The surface that the binder covers on this Actinomycetes phosphohydrolase is built from helices and their neighboring loops. It mixes aromatic side chains, leucines, prolines and a methionine with several positively charged arginines.

Target sequence: MTVLVEDPIVDAVLDRYAETIGESLTDYRNHLYRAMNYQLRLLGMTEAPPEIALAWATHDIGIWTAGTWDYLDPSVALAEQLAPEFGVTDIARVRSMVAEHHKLRTVEDLWVETFRLGDRIDAFRGLYVWTGLERSDVREVVEALPYGGFHGFLLRTAGRWTLKHPLRPMPMLRW

Starting minibinder: DRSEFLSYVRRLARLIENDDDPDKVSFRDFTFVLAVSADVIDDDDDDDDVDEVLAFMHLFFNRFL

Modelled complex:
Amino acid sequence: MTVLVEDPIVDAVLDRYAETIGESLTDYRNHLYRAMNYQLRLLGMTEAPPEIALAWATHDIGIWTAGTWDYLDPSVALAEQLAPEFGVTDIARVRSMVAEHHKLRTVEDLWVETFRLGDRIDAFRGLYVWTGLERSDVREVVEALPYGGFHGFLLRTAGRWTLKHPLRPMPMLRW
Amino acid sequence: DRSEFLSYVRRLARLIENDDDPDKVSFRDFTFVLAVSADVIDDDDDDDDVDEVLAFMHLFFNRFL
């Protein structure tokens, strides 16, 4: 399958928040596109529906728009705010994809579950690949959308948060 | 220092892989790894170093979370 490297909704959101995301823009862009490709391949899709594109564009954006490692609620809020602008009709599904992408257990909705899995594959840099994808899928995606410094940034950000909140090091995890 | 940190991370990962003694790795160890990463992991870091921390985190999540 072709690696998807552009989407009009994703790019519109990222362009709008480019200054806020700052130096992390390229890394965040490549992360979300890698994870989106994993989700779409798990779904057998070659293009992102508007709900999926918006959910990926906003899923971690609270790191920068709200300046917090506790970024799920701010990310969901922005996704809901932007949904009417981009012709999204199933706002509940967008909300669920963003809100539940750090859930530790399987989710029943297929789009929400494949979103969660796609993000998790990329969170661990493709070291662990789940059923439905091959290592060649990860290799193709990473070749087109390099990791850069994204994961180092996440570890440093988690570390700074943990120094201030040692009892809640991963506030975005859900059970 | 960085080398000591990574040796510690590798040791924790090995302890988790040894199921015979699950009490040797705790939430405090996880918290410590994250906290130290703030100062040890930098922008031009070795991908292997990031991968080692991520491997530990994956093992910890699967075992304890």

The 65-residue binder meets this surface mainly with its second and third helices. Residues numbered above 100 belong to the target, and the rest to the binder unless stated otherwise. All structures and outcomes here are computed predictions about the interface, not measurements. Each mutant is made from, and compared with, the incumbent, the best design so far.

The first mutant changes Phe27 to Leu and Asp47 to Arg. Phe27, in helix 2, rests on Pro169, while Asp47, in helix 3, forms a salt bridge with Arg125. The pair ranks worse. Leu27 finds no steady partner, and Arg47 puts a positive charge beside Arg125, so lost packing and repulsion may both contribute.

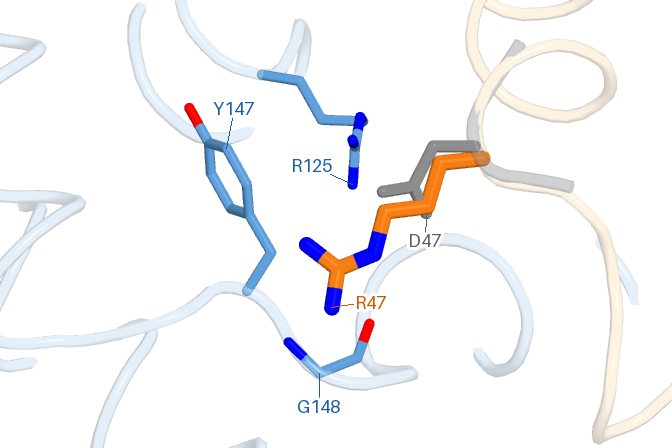
Asp47 to Arg, with the old side chain in gray, the new one in orange, and target residues Arg125, Tyr147 and Gly148 in blue. Here and below, any dashes link polar atoms that lie close in one sampled model; the text goes by what most predictions agree on, which may be fewer bonds.

Next come Ala38 to Ser, Ile41 to Val, Val50 to Glu and Met57 to Leu. Ala38 lies against Gly159 and Arg160, Ile41 against Gly152, and Val50 against His151; Met57 grazes Phe124 and Leu155. The result is a large predicted loss. Glu50 gains a salt bridge to Arg125, but Leu54 comes off Phe124 and Ser37 off Leu155. The new ion pair may not repay the cost of placing polar groups in packed positions.

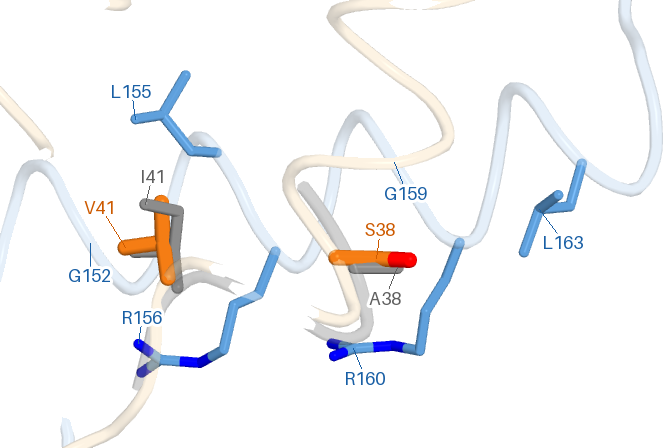
Ala38 to Ser and Ile41 to Val, with target residues Gly152, Leu155, Arg156 and Gly159.

Phe27 to Leu is now paired with Met57 to Thr, altering the ring on Pro169 and the light contact with Phe124 and Leu155. This ranks far worse. Thr57 does reach Phe124, but Leu27 again makes no lasting contact, which suggests that leucine lacks the reach and flat face that suit the proline.

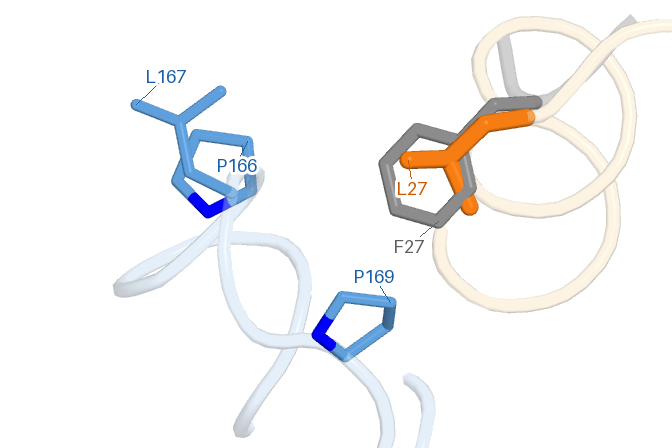
Phe27 to Leu beside target residues Pro166, Leu167 and Pro169.

Another mutant combines Phe27 to Tyr, Leu34 to Pro, Ala35 to Tyr and Leu54 to Arg. Phe27 covers Pro169, Leu34 meets Thr162 and Met170, Ala35 meets Leu163, and Leu54 sits among Phe124, Arg125 and His151. The set is predicted to be strongly deleterious, and the binder cannot be placed reliably. Proline within a helix and arginine beside Arg125 are both plausible causes.

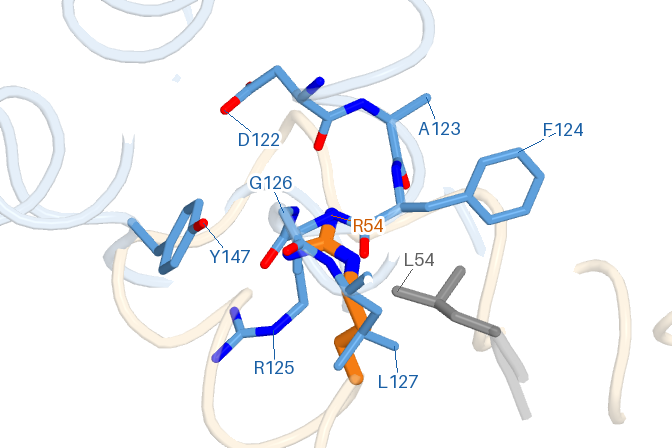
Leu54 to Arg, laid onto the earlier design's pose, near target residues Phe124, Arg125 and Leu127.

Consider Asp45 to Glu, Asp47 to Glu, Asp51 to Gln and Leu54 to Val. Loop residue Asp45 has no steady partner, Asp47 and Asp51 both pair with Arg125, and Leu54 lies on Phe124, Arg125 and His151. The mutant ranks far worse, with an uncertain binding geometry. Removing a charge and shortening Leu54 may together loosen the hold around Arg125.

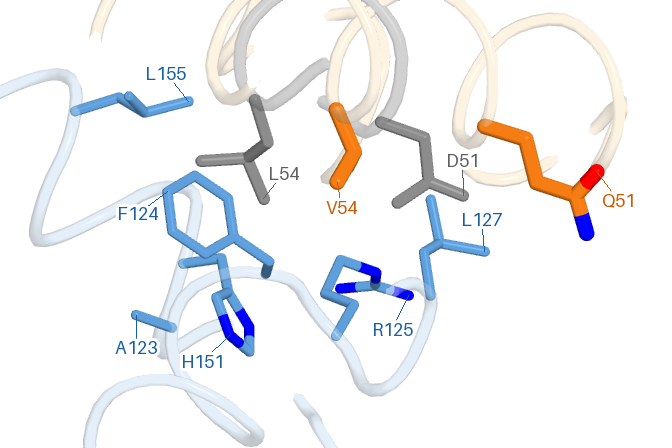
Leu54 to Val and Asp51 to Gln, with target residues Phe124, Arg125, Leu127 and His151.

Leu54 to His and Phe61 to Leu alter two residues that share Phe124, with Phe61 also touching Leu173. They are predicted to diminish binding sharply. No dependable complex emerges, though a polar histidine seems a poor substitute for a well-packed leucine.

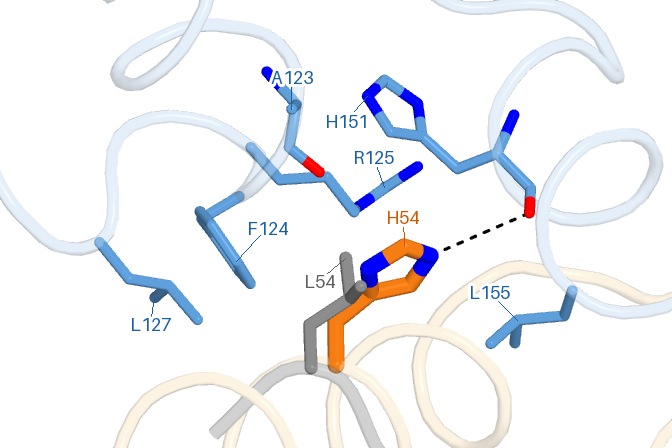
Leu54 to His among target residues Phe124, Arg125, His151 and Leu155.

The next set is Asp43 to Glu, Val53 to Ala, Leu54 to Val and Phe61 to Tyr. Asp43 pairs with Arg156, Val53 touches Leu155, and the other two flank Phe124. A large predicted loss follows. Glu43 leaves Arg156 and approaches the like-charged Glu23 of the target, Val54 loses His151, and Tyr61 trades Leu173 for Leu104. Every replacement of Leu54 so far accompanies a large loss, suggesting that its shape matters, although none is tested alone.

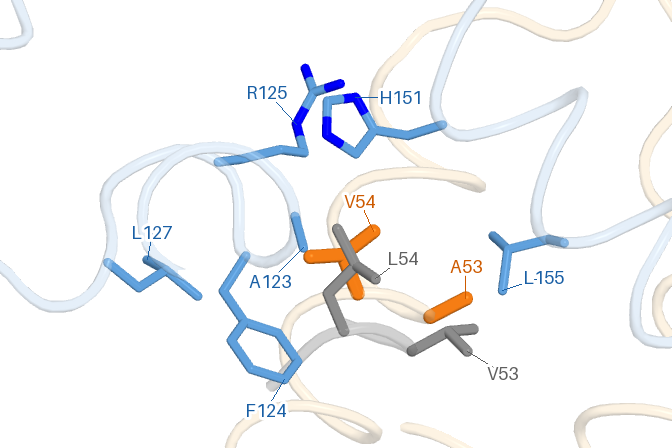
Leu54 to Val and Val53 to Ala, with target residues Phe124, Arg125, His151 and Leu155.

Val50 to Ile and Met57 to Ile both fall in helix 3, where Val50 touches His151 and Met57 skims Phe124 and Leu155. This mutant ranks better and becomes the incumbent. Ile50 now lies on Leu155, Ile57 settles on Phe124, and Ile41 gains Arg156. Branched nonpolar side chains probably fit this hydrophobic patch more closely without burying a polar group, but the credit belongs to the pair.

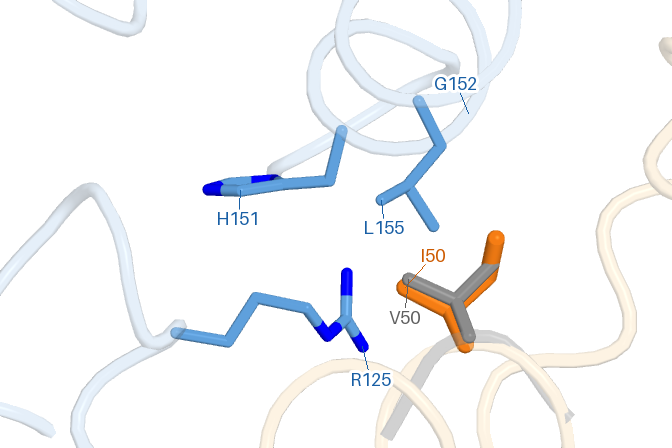
Val50 to Ile near target residues Arg125, His151, Gly152 and Leu155.

On that background come Asp29 to Thr and Ala55 to Ser. Asp29 has no regular target contact, and Ala55 only brushes Leu127 and Tyr128. The mutant ranks far worse and has no trustworthy placement. These sparse contacts do not explain the result.

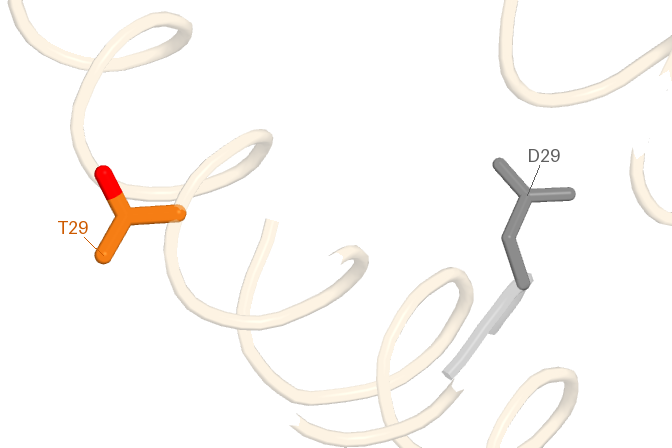
Asp29 to Thr, laid onto the earlier design's pose, with no target residue close enough to draw.

Now take Asp43 to Val, Ala55 to Leu, Ile57 to Ala and Asn62 to His. Asp43 bridges to Arg156 and Ile57 rests on Phe124, while Ala55 grazes Leu127 and Tyr128, and Asn62 grazes Arg120. The predicted loss is large. Leu55 gains packing on Tyr128, but the salt bridge disappears, Ala57 scarcely reaches Phe124, and Ile50 leaves Leu155. Thinner hydrophobic packing is a likely contributor.

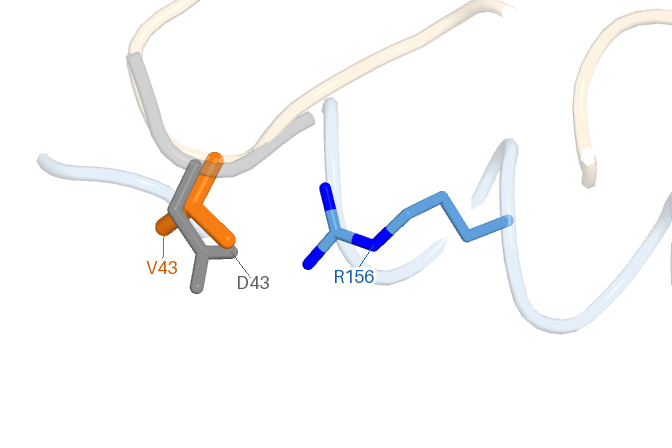
Asp43 to Val beside target residue Arg156.

Phe30 to Gln, Ala35 to Asp, Asp42 to Gln and Leu65 to Ala follow. Phe30 covers Pro169 and Met170, Ala35 touches Leu163, the Asp42 backbone hydrogen-bonds to Arg156, and Leu65 lies loosely by Leu104, Leu173 and Trp175. The combination is predicted to be highly deleterious. Its docking is unresolved, but polar groups at positions 30 and 35 probably suit their nonpolar partners poorly.

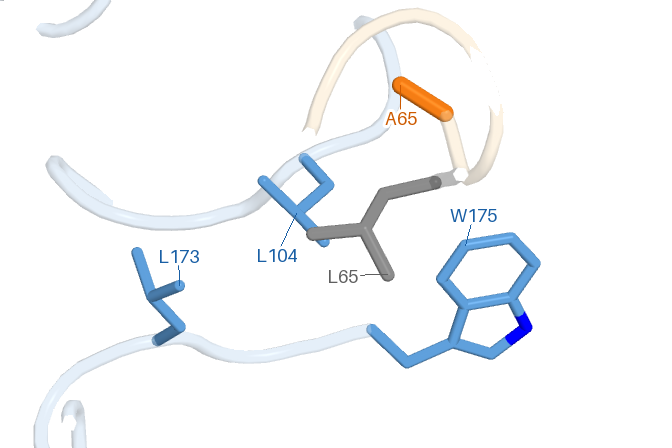
Leu65 to Ala, with target residues Leu104, Leu173 and Trp175.

Another mutant carries Phe30 to Met, Thr31 to Asn, Asp47 to Glu and Leu65 to Glu. In the incumbent, Phe30 and Thr31 share Pro169, Asp47 pairs with Arg125, and Leu65 makes only glancing contacts. It ranks far worse. Glu47 keeps the salt bridge, Glu65 adds one to Arg120, and Asn31 hydrogen-bonds to the Pro166 backbone. However, Met30 disengages, Phe27 loses Pro169, and Leu34 loses Thr162. The added polar contacts apparently cannot replace the packing of helix 2.

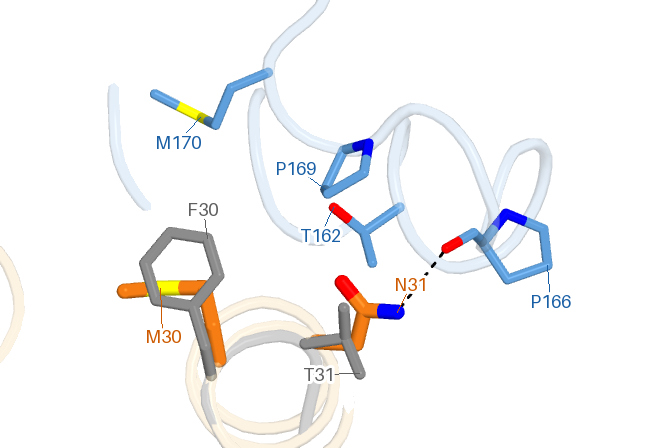
Thr31 to Asn and Phe30 to Met, with target residues Thr162, Pro166, Pro169 and Met170.

Leu34 to Tyr and Ala35 to Ser change neighbors that face Thr162, Met170 and Leu163. They are predicted to diminish binding greatly, and no reliable arrangement is found. Tyrosine may be too bulky where the helices meet, and both mutations add hydroxyls to a largely nonpolar contact.

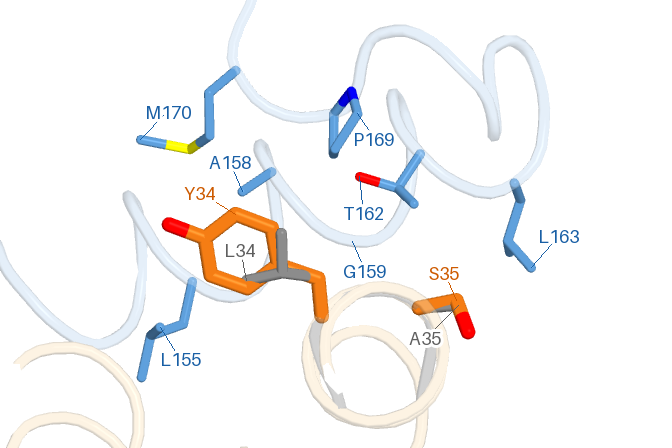
Leu34 to Tyr and Ala35 to Ser, opposite target residues Gly159, Thr162, Leu163 and Met170.

Next are Asp19 to Gly, Phe32 to Ser, Ala55 to Ser and His58 to Phe. The first two have no steady target partners, Ala55 skims Leu127 and Tyr128, and His58 lies on Phe124 and Tyr128. The set is predicted to boost binding, and all four mutations enter the incumbent. Ser55 hydrogen-bonds to Tyr128, while Phe58 keeps the histidine's partners and adds Trp130. A nonpolar ring plausibly suits this aromatic cluster, though no single mutation can claim the gain. Ser55 also appeared in a large predicted loss, so its context seems to matter.

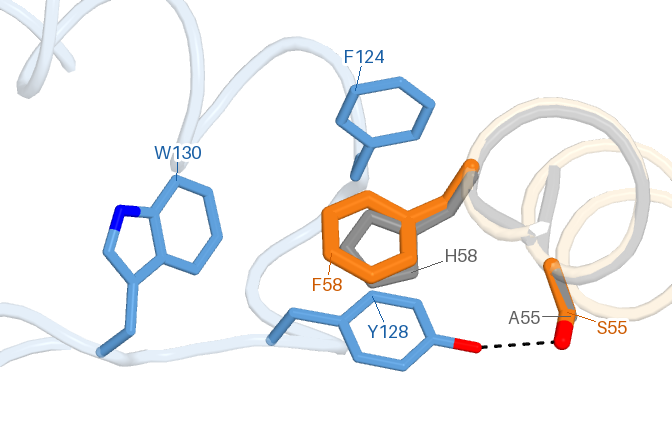
His58 to Phe and Ala55 to Ser, with target residues Phe124, Tyr128 and Trp130.

Arg11 to Glu, in helix 1, and Asp45 to Thr, in the loop before helix 3, replace residues without lasting target contacts. The outcome is a predicted gain, and both are carried forward. Neither new residue engages the target, and the backbone hydrogen bond from Asp42 to Arg156 is lost, so the contacts leave this gain unexplained.

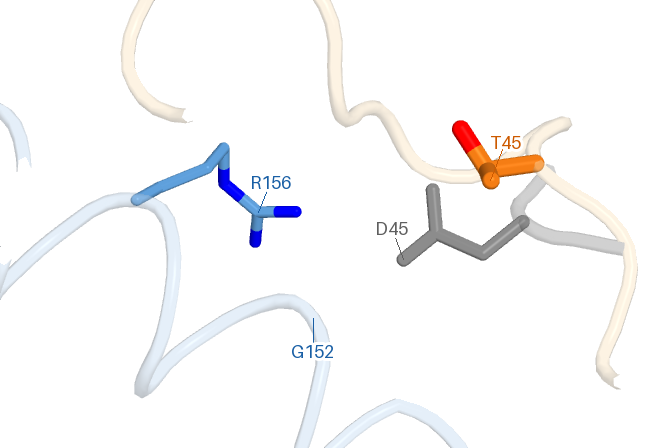
Asp45 to Thr, with target residues Gly152 and Arg156.

Thr31 to Val and Ser37 to Ala each remove a hydroxyl from helix 2, where Thr31 touches Thr162 and Pro169, and Ser37 touches Leu155. The pair is predicted to be neutral, and the incumbent stays. Val31 keeps Thr162 and trades Pro169 for Pro166, while Ala37 grazes Leu155 and Arg156. Neither hydroxyl appears essential.

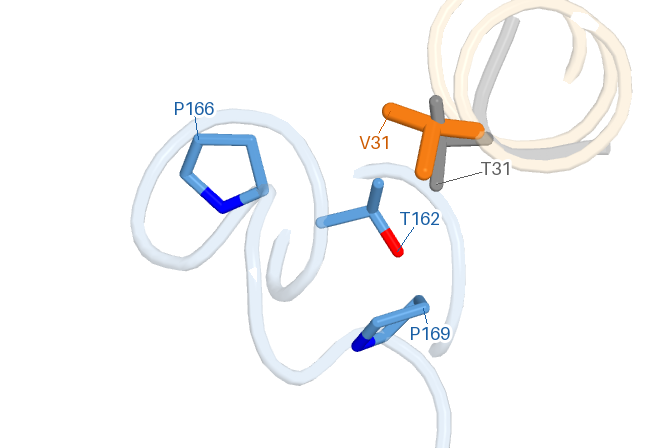
Thr31 to Val near target residues Thr162, Pro166 and Pro169.

Asp29 to Thr returns alongside Phe61 to Gln. Asp29 still lacks a partner, and Phe61 now rests on Met170 and Leu173. The mutant ranks about the same and is not kept. Gln61 makes only faint contacts, suggesting that the ring is dispensable on this background. Thr29 is tolerated here too, so its earlier pairing with Ser55 convicts neither mutation alone.

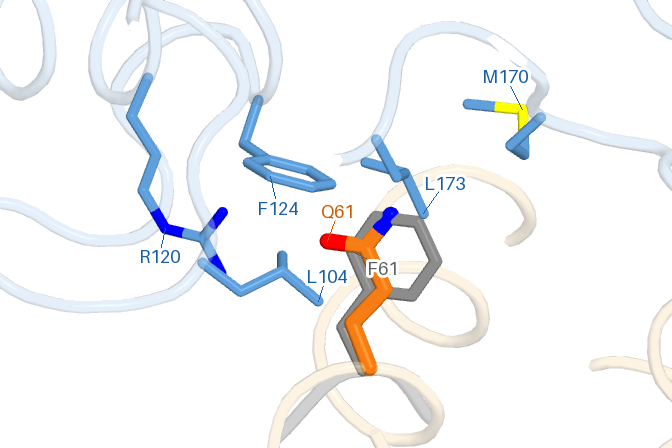
Phe61 to Gln among target residues Leu104, Arg120, Phe124, Met170 and Leu173.

The best design overall carries Arg11 to Glu, Asp19 to Gly, Phe32 to Ser, Asp45 to Thr, Val50 to Ile, Ala55 to Ser, Met57 to Ile and His58 to Phe. It ranks far better than the start, and its interface is predicted with confidence.

Final sequence: DRSEFLSYVRELARLIENGDDPDKVSFRDFTSVLAVSADVIDDDTDDDDIDEVLSFIFLFFNRFL

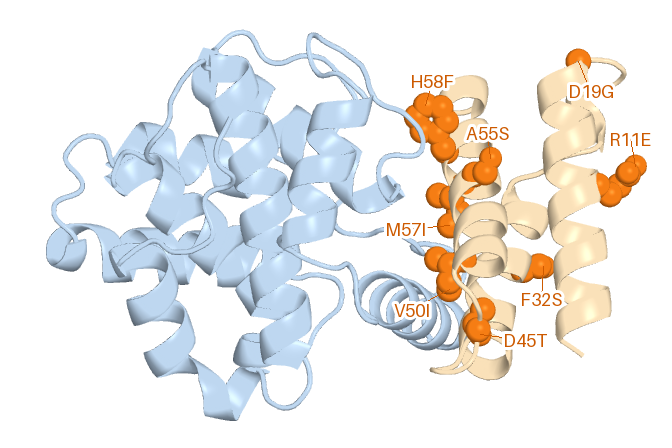
The whole final complex, with the target pale blue, the binder pale orange, and side chains that differ from the start as orange spheres.

Against this target, the predictions favor close nonpolar packing from two helices, although each preference is inferred from grouped mutations. In helix 3, they favor Ile50 and Val53 on Leu155, Leu54 and Ile57 on Phe124, and Phe58 against Phe124, Tyr128 and Trp130. Acidic residues at 47 and 51 complement Arg125, and Ser55 offers a hydrogen bond to Tyr128. In helix 2, they favor phenylalanines at 27 and 30 around Pro169, leucine at 34, and small alanines at 35 and 38. Positions 31, 37 and 61 allow some latitude. The predictions argue against a positive charge beside Arg125, proline or a bulky ring at 34, and smaller or more polar residues at the main packing positions, even when a new salt bridge comes in exchange.